Student: The target is an antibiotic biosynthesis monooxygenase from Alphaproteobacteria: MYGLIGKITAVAGKSDELASILVEGTKNMPGCVSYTIAKCTEESDLLWITEVWLDKSNHEASLQLPAVQAAIGKGRPLIAGMERVATTNPVE

The starting nanobody, numbered sequentially, is: EVQLVESGGGLVQPGRSLTLSCAASGFTIKHLALGWYRQAPGKQRELVAAIFQGEADYADSVKGRFTISRDNAKNSIYLQMNSLRPEDTALYYCAALDFAEQRSYWGQGTQVTVSS

Predicted starting complex, target first:
Amino acid sequence: MYGLIGKITAVAGKSDELASILVEGTKNMPGCVSYTIAKCTEESDLLWITEVWLDKSNHEASLQLPAVQAAIGKGRPLIAGMERVATTNPVE
Amino acid sequence: EVQLVESGGGLVQPGRSLTLSCAASGFTIKHLALGWYRQAPGKQRELVAAIFQGEADYADSVKGRFTISRDNAKNSIYLQMNSLRPEDTALYYCAALDFAEQRSYWGQGTQVTVSS
């Protein structure tokens, strides 16, 4: 399995709107085992995103899904930063 | 080797115009989400304008006055700023969002000062 840990910083005051867009756009993705979007309790407007995929190619293919493309289009003006913190090999 | 370099900032009187430019090197901007952000002294960085696949969005404070554009052949992003106000005084940053690599890239900023 292929794991990703990343963070997205929302434009000030927009983290709830951005989170809603991301939740909607990441439903029912082929090969996605889990996709968790969490608001950081210690930094305003920071979202943590933890992903698990069956393999890397499933994650790469997800970028072409219509729902994911729609989420990128809606979410991009609300993003003030993005960082992939780690890639992982989930033990389970 | 990925780099964004802003230019075109300066000191201008209220009501005047400036054009900011951002040259990208080490990557192509063609498929990336691009934006201009600004940070005034003592304030948080805020979005000014964003563009993705020909669709542009603007902060309410600049709608109708600022226009974002890009030139894929020159690998460059522009911000046309008209009817400048003292409240537009800030350090302006160019940004590119790479969703495939889950990374954002930022320039060093160019200063715009609007002084009466």
């Amino acid at each position: 399995m292929y794991g990703l840990i990343g963070k997205i910083t929302a434009v000030a005051g927009k983290s709830d709107e951005l989170a809603s867009i991301l939740v909607e756009g990441t439903k029912n993705m082929p090969g996605c085992v889990s996709y968790t979007i969490a608001k950081c309790t210690e930094e305003s407007d920071l979202l943590w995103i933890t992903e698990v995929w069956l393999d890397k190619s499933n994650h790469e293919a997800s970028l072409q899904l219509p729902a994911v493309q729609a989420a990128i289009g809606k979410g991009r003006p609300l993003i003030a930063g993005m960082e992939r913190v780690a890639t992982t090999n989930p033990v389970e | 080797e990925v780099q964004l370099v802003e230019s075109g900032g300066g000191l201008v009187q209220p009501g005047r115009s400036l054009t900011l430019s951002c040259a990208a090197s080490g990557f192509t901007i063609k498929h990336l989400a691009l934006g201009w952000y600004r940070q005034a002294p003592g304030k948080q960085r805020e979005l000014v304008a964003a563009i993705f696949q020909g669709e542009a969005d603007y902060a309410d404070s600049v709608k109708g006055r600022f226009t974002i554009s890009r030139d894929n052949a020159k690998n460059s992003i522009y911000l046309q700023m008209n009817s400048l106000r003292p409240e537009d005084t800030a350090l302006y940053y160019c940004a590119a969002l790479d969703f495939a690599e889950q990374r954002s890239y930022w320039g060093q900023g160019t200063q715009v000062t609007v002084s009466s």

All structures and shifts in binding here are computed, not measured.

What do E55D in CDR2 and L97Y and E101D in CDR3 do?

Tutor: Predicted affinity is much lower. D55 keeps the backbone hydrogen bond to target R76, and D101 the salt bridge to target R84. Y97 still meets target I79 and M82, adding a hydrogen bond to the I79 backbone, while binder S104 loses target G81. Such modest differences don't explain the drop.

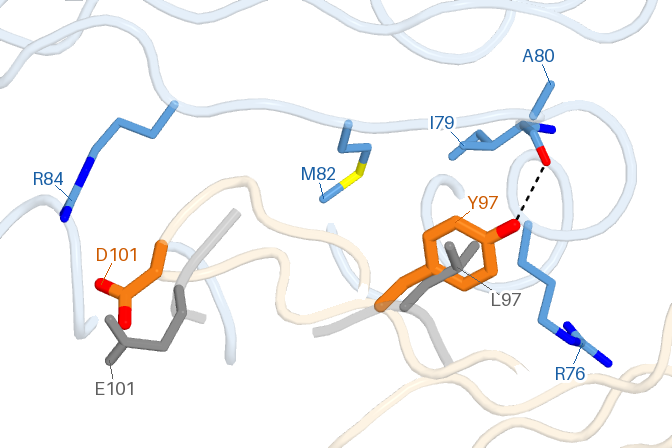
L97Y and E101D near target R76, I79, M82 and R84, with old side chains gray, new ones orange and target residues blue. The close-ups each come from a single predicted structure, whose polar contacts are dashed; only those that persist from model to model count as bonds in the text.

Student: What about S104Y, in CDR3 of the starting design?

Tutor: It lowers predicted affinity. Serine hydrogen-bonds to the backbone of target M82, in a strand, through both its backbone and its hydroxyl. Tyrosine lies against target I79, A80 and G81 but makes neither bond, and binder L97 and W106 lose contacts. The ring is probably too bulky for this close pairing.

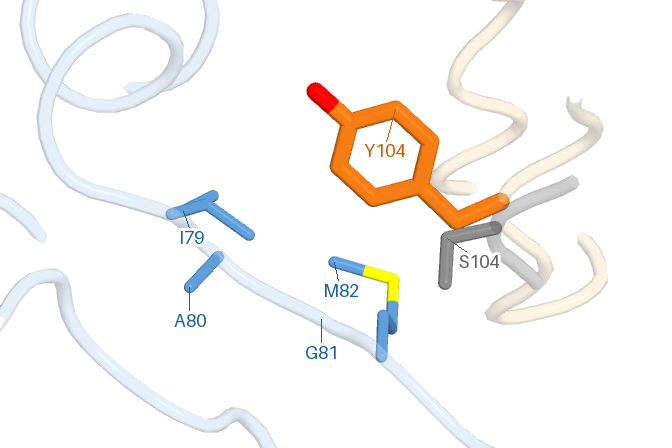
S104Y beside target I79, A80, G81 and M82.

Student: And F52Y in CDR2, with F99L and R103M in CDR3?

Tutor: This candidate has lower predicted affinity. Y52 keeps target I72 and R76 but loses G73, and the smaller L99 no longer reaches target I79. M103 removes a positive charge near target R84, but any relief seems outweighed by the lost packing.

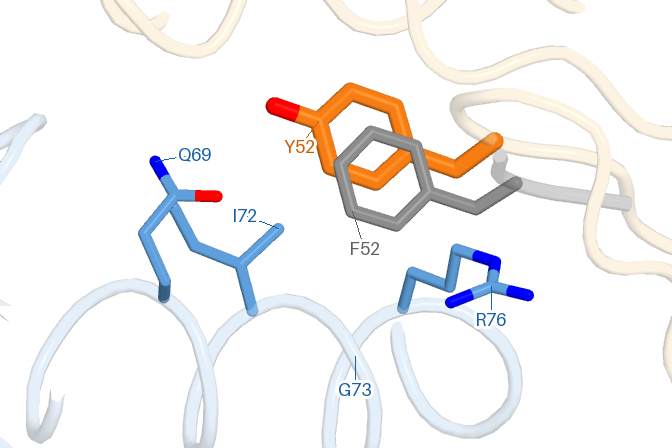
F52Y beside target Q69, I72, G73 and R76.

Student: How does E101Y fare alone?

Tutor: Predicted affinity falls. Glutamate forms a salt bridge with target R84, which the neutral tyrosine only grazes. The bridge from binder D57 to target R76 also disappears, so lost charge pairing is a likely cause.

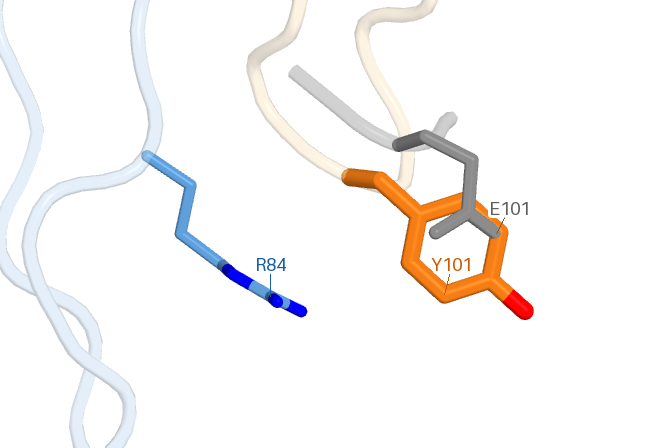
E101Y beside target R84.

Student: Suppose CDR3 takes F99W, R103S and S104G.

Tutor: Then predicted affinity is far lower. W99 keeps phenylalanine's hydrophobic partners and adds target L22, while S103 hardly engages the target. G104 retains backbone pairing with target M82 but lacks serine's hydroxyl bond. Glycine may also loosen the loop, though no change is isolated here.

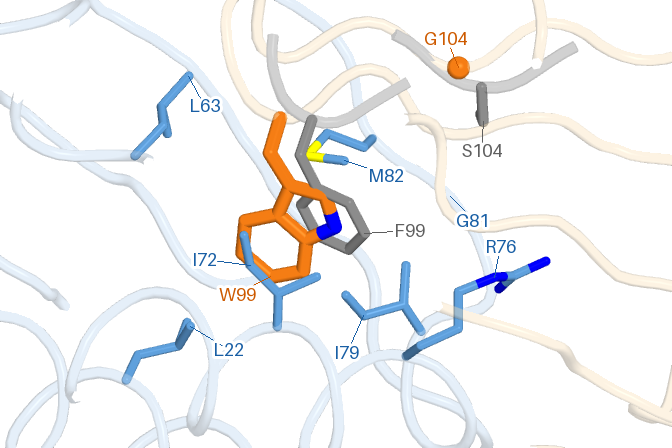
F99W and S104G among target L22, I72, I79, G81 and M82.

Student: What happens with F52P in CDR2 and Q102L in CDR3?

Tutor: Predicted affinity is about unchanged, so the starting design remains the current lead. Proline gives up most of the ring's contact with the target helix at I72, G73 and R76. L102 trades glutamine's hydrogen bond to target E51 for hydrophobic contact with target L4, I8 and I49. A loss and a gain may be cancelling.

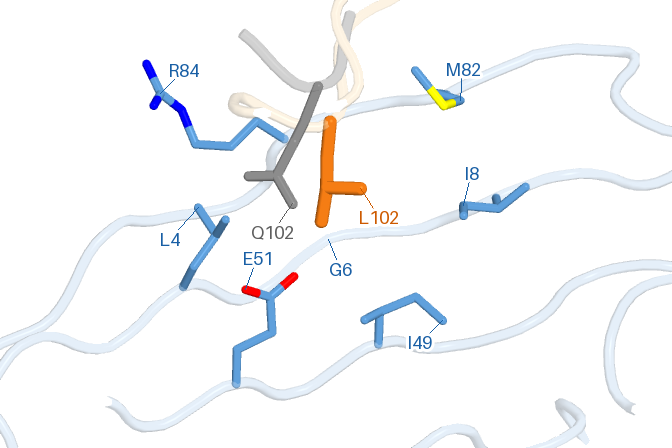
Q102L among target L4, I8, I49, E51 and R84.

Student: How about E55P and D57S, both in CDR2?

Tutor: The pair gives lower predicted affinity. Target R76 loses its hydrogen bond to the binder's backbone at 55, its salt bridge with D57 and its contact with F52. A new bond from the backbone of binder A33 apparently doesn't compensate, and the short S57 only skims target P77.

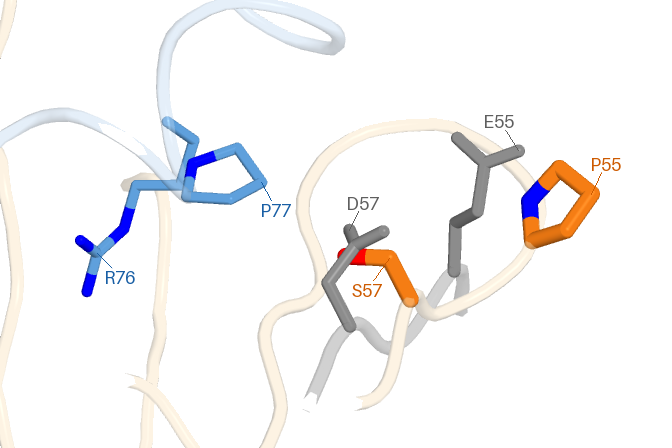
D57S and E55P near target R76 and P77.

Student: What comes of F52I with the CDR3 changes D98L and Q102H?

Tutor: A large fall in predicted affinity. In the current lead, F52 rests on the target helix, Q102 bonds to target E51, and D98 makes little contact. The candidate can't be placed reliably on the target, so its contacts offer no explanation.

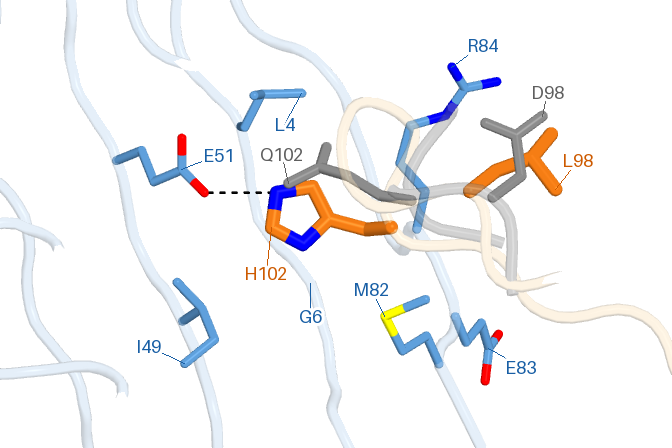
Q102H and D98L with target L4, I49, E51, M82 and R84.

Student: And F52Q, L97V and R103V?

Tutor: Predicted affinity is again far lower, and the binding position is uncertain. Removing the ring at 52 and shortening the leucine that touches target I79 and M82 could cost hydrophobic contact, but that is conjecture.

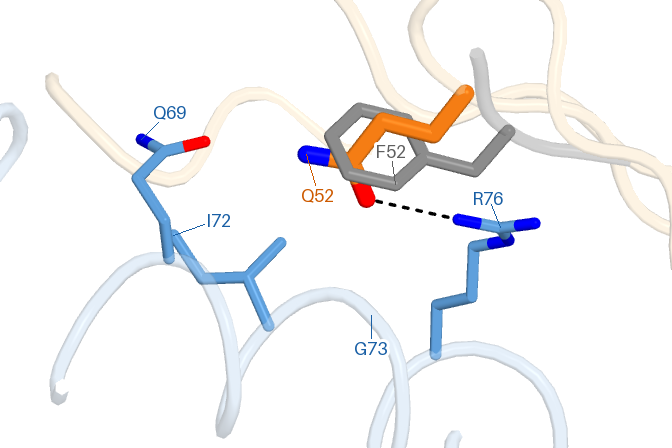
F52Q with target Q69, I72, G73 and R76.

Student: What does Q102F do by itself?

Tutor: Predicted affinity is higher, and this candidate becomes the current lead. The hydrogen bond to target E51 goes, while backbone pairing with target R84 stays. The ring settles against the target's strands, touching L4, G6, K7, I8, I49 and M82 through R84. This largely nonpolar pocket, where G6 leaves room, seems to suit a broad hydrophobic side chain better than an amide, consistent with leucine's earlier contacts.

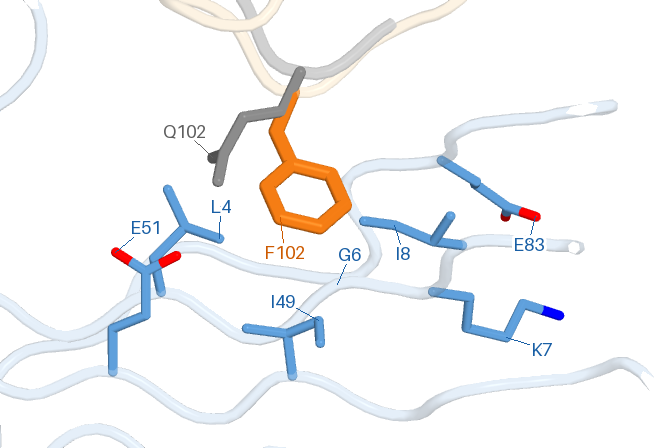
Q102F among target L4, G6, K7, I8, I49, E51 and E83.

Student: With F102 carried forward, what about F52W, E55W and L97E?

Tutor: Predicted affinity drops sharply. Along the target helix, W52 meets Q69 and I72, and W55 meets A70 and G73, both leaving R76. E97 gains a salt bridge to target R76 but loses I79. Framework residues Y37 and L47 also lose their links to target I79 and P77. Added bulk and a charge in a hydrophobic patch may displace this side of the binder.

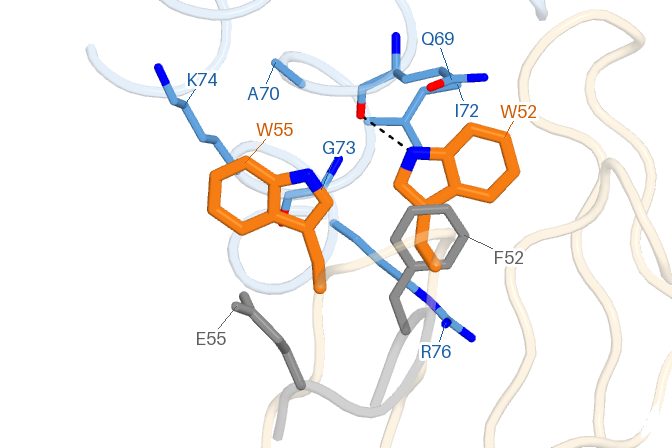
F52W and E55W along target Q69, A70, I72, G73 and R76.

Student: How does H31G in CDR1 do alongside F102M?

Tutor: It comes out lower in predicted affinity. Binder position 31 has no lasting target contact either way. M102 keeps the backbone bond to target R84, but its side chain reaches only target G6 and I49. Methionine probably fills the pocket less fully than the ring.

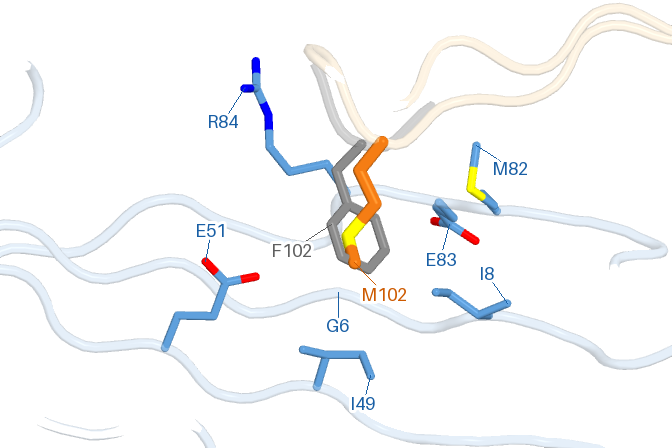
F102M among target G6, I8, I49, M82 and R84.

Student: What if CDR3 gets A100W and S104Y?

Tutor: The result is lower predicted affinity. Alanine scarcely reaches the target, whereas W100 makes broad contact, including target T26, M29, Y35 and L63, and hydrogen-bonds to H59 and S62. Yet Y104 again forfeits the bonds to target M82, and binder Y37 and L97 lose their hold on target I79. Those losses may mask a useful tryptophan, but this candidate can't tell us.

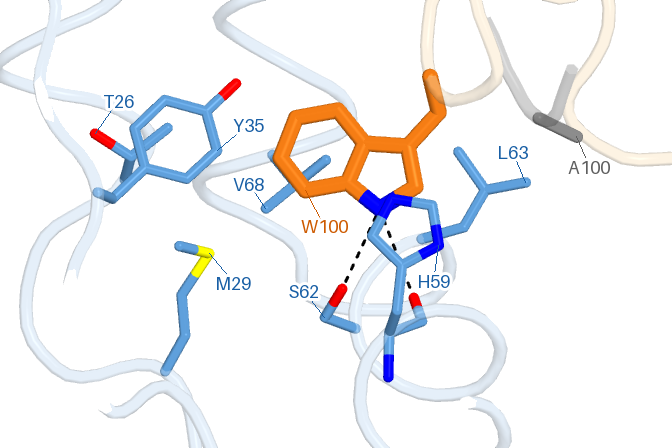
A100W among target T26, M29, Y35, H59, S62, L63 and V68.

Student: And D98R, R103I and S104D in the same loop?

Tutor: Predicted affinity is much lower. R98 and I103 make only glancing contact. D104 still hydrogen-bonds to target M82, but the backbone-to-backbone bond is gone. Binder F99 also leaves M82, and framework W106 leaves target A80, suggesting a poorer fit along the strand.

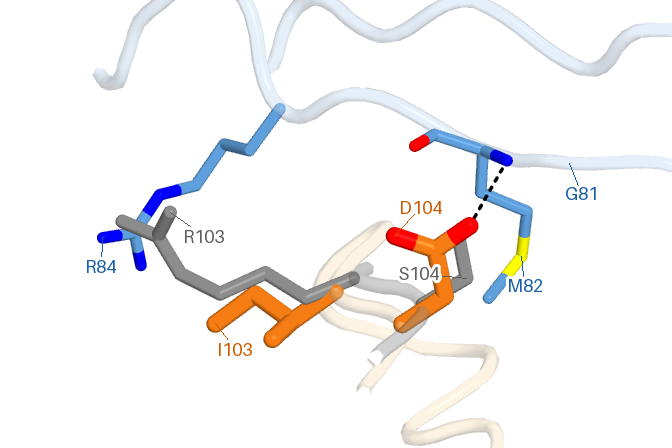
S104D and R103I beside target G81, M82 and R84.

Student: What about D57N, D98S and S104T?

Tutor: Together they lower predicted affinity greatly. Neutral N57 still touches target P77 but can't form the salt bridge with R76, and S98 stays peripheral. T104 keeps serine's hydrogen bonds yet loses its snug fit against target G81 and M82. The bridge from binder E101 to target R84 breaks too, so several losses may add up.

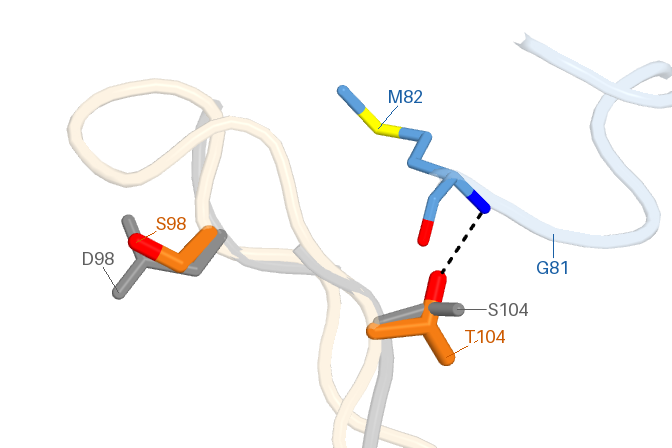
S104T and D98S near target G81 and M82.

Student: How do F52Y and A100E fare?

Tutor: They give higher predicted affinity, and both join the current lead. Y52 keeps its ring against target I72 and R76, loses G73, and adds a hydroxyl bond to Q69. E100 reaches target L63, though it sits near the like charge of target E60. Either new contact could help. F52Y also appears in an earlier candidate with lower predicted affinity, without the Q69 bond, so its value may depend on context.

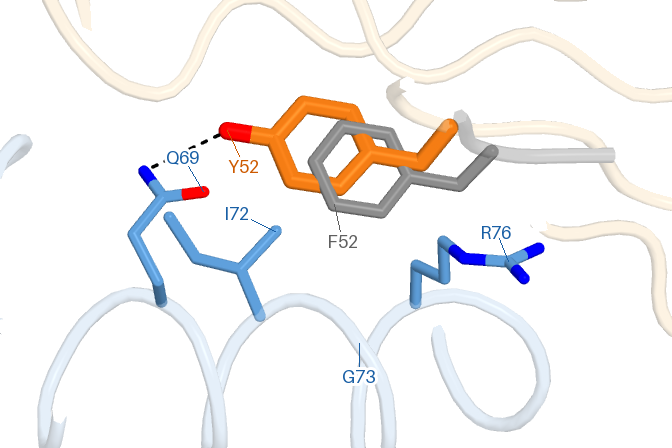
F52Y beside target Q69, I72, G73 and R76.

Student: What about H31G and A33G in CDR1, with E55T in CDR2?

Tutor: Predicted affinity rises, and all three are kept. G31 and T55 make no stable target contact, so the bond from position 55 to target R76 is lost, and G33 only brushes that arginine. However, R76 now hydrogen-bonds to binder Y37 and the backbone of binder L34. Removing alanine's methyl group may make room for it, though the changes aren't separated.

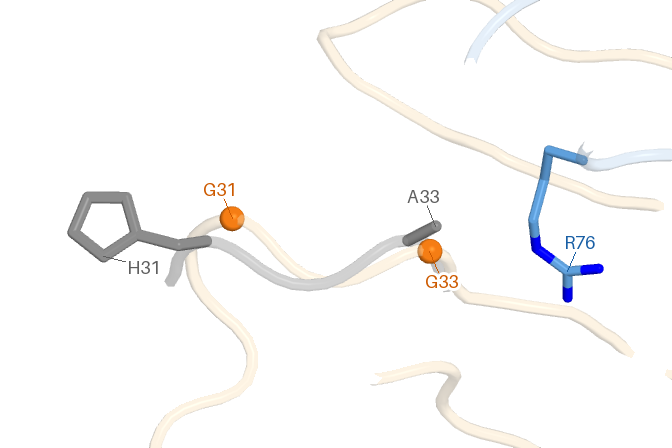
A33G and H31G with target R76.

Student: Which design is best overall?

Tutor: That last candidate, with much higher predicted affinity than the start. It carries H31G, A33G, F52Y, E55T, A100E and Q102F: EVQLVESGGGLVQPGRSLTLSCAASGFTIKGLGLGWYRQAPGKQRELVAAIYQGTADYADSVKGRFTISRDNAKNSIYLQMNSLRPEDTALYYCAALDFEEFRSYWGQGTQVTVSS

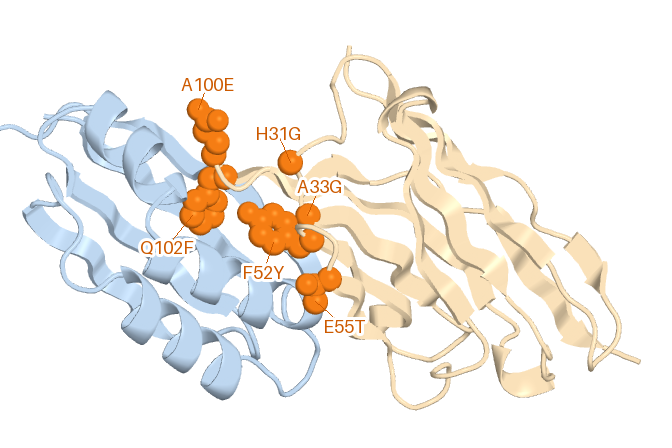
The final complex, with the target pale blue, the binder pale orange and side chains that differ from the start as orange spheres.

Student: So what does this target want from a binder?

Tutor: The predictions favor a CDR3 that pairs its backbone with the target strand at M82 and R84. The clearest gain is phenylalanine at binder 102, in the pocket around target L4, G6, I8 and I49. Nearby, they favor glutamate at 101 for target R84 and a small serine at 104, with hydrophobic L97 and F99 covering target I79 and M82.

Along the target helix, the favored designs have an aromatic residue at binder 52 and polar partners for target R76. Those partners can vary: binder E55 and D57 at first, L34 and Y37 in the end. Framework Y37, L47 and W106 support the interface around target P77, I79 and A80.

The predictions argue against tyrosine at binder 101 or 104. Less certainly, since the changes come in groups, they also disfavor other replacements of S104, replacing L97 or F99, and stripping target R76 of partners. New contacts seem a poor trade when they cost the strand pairing.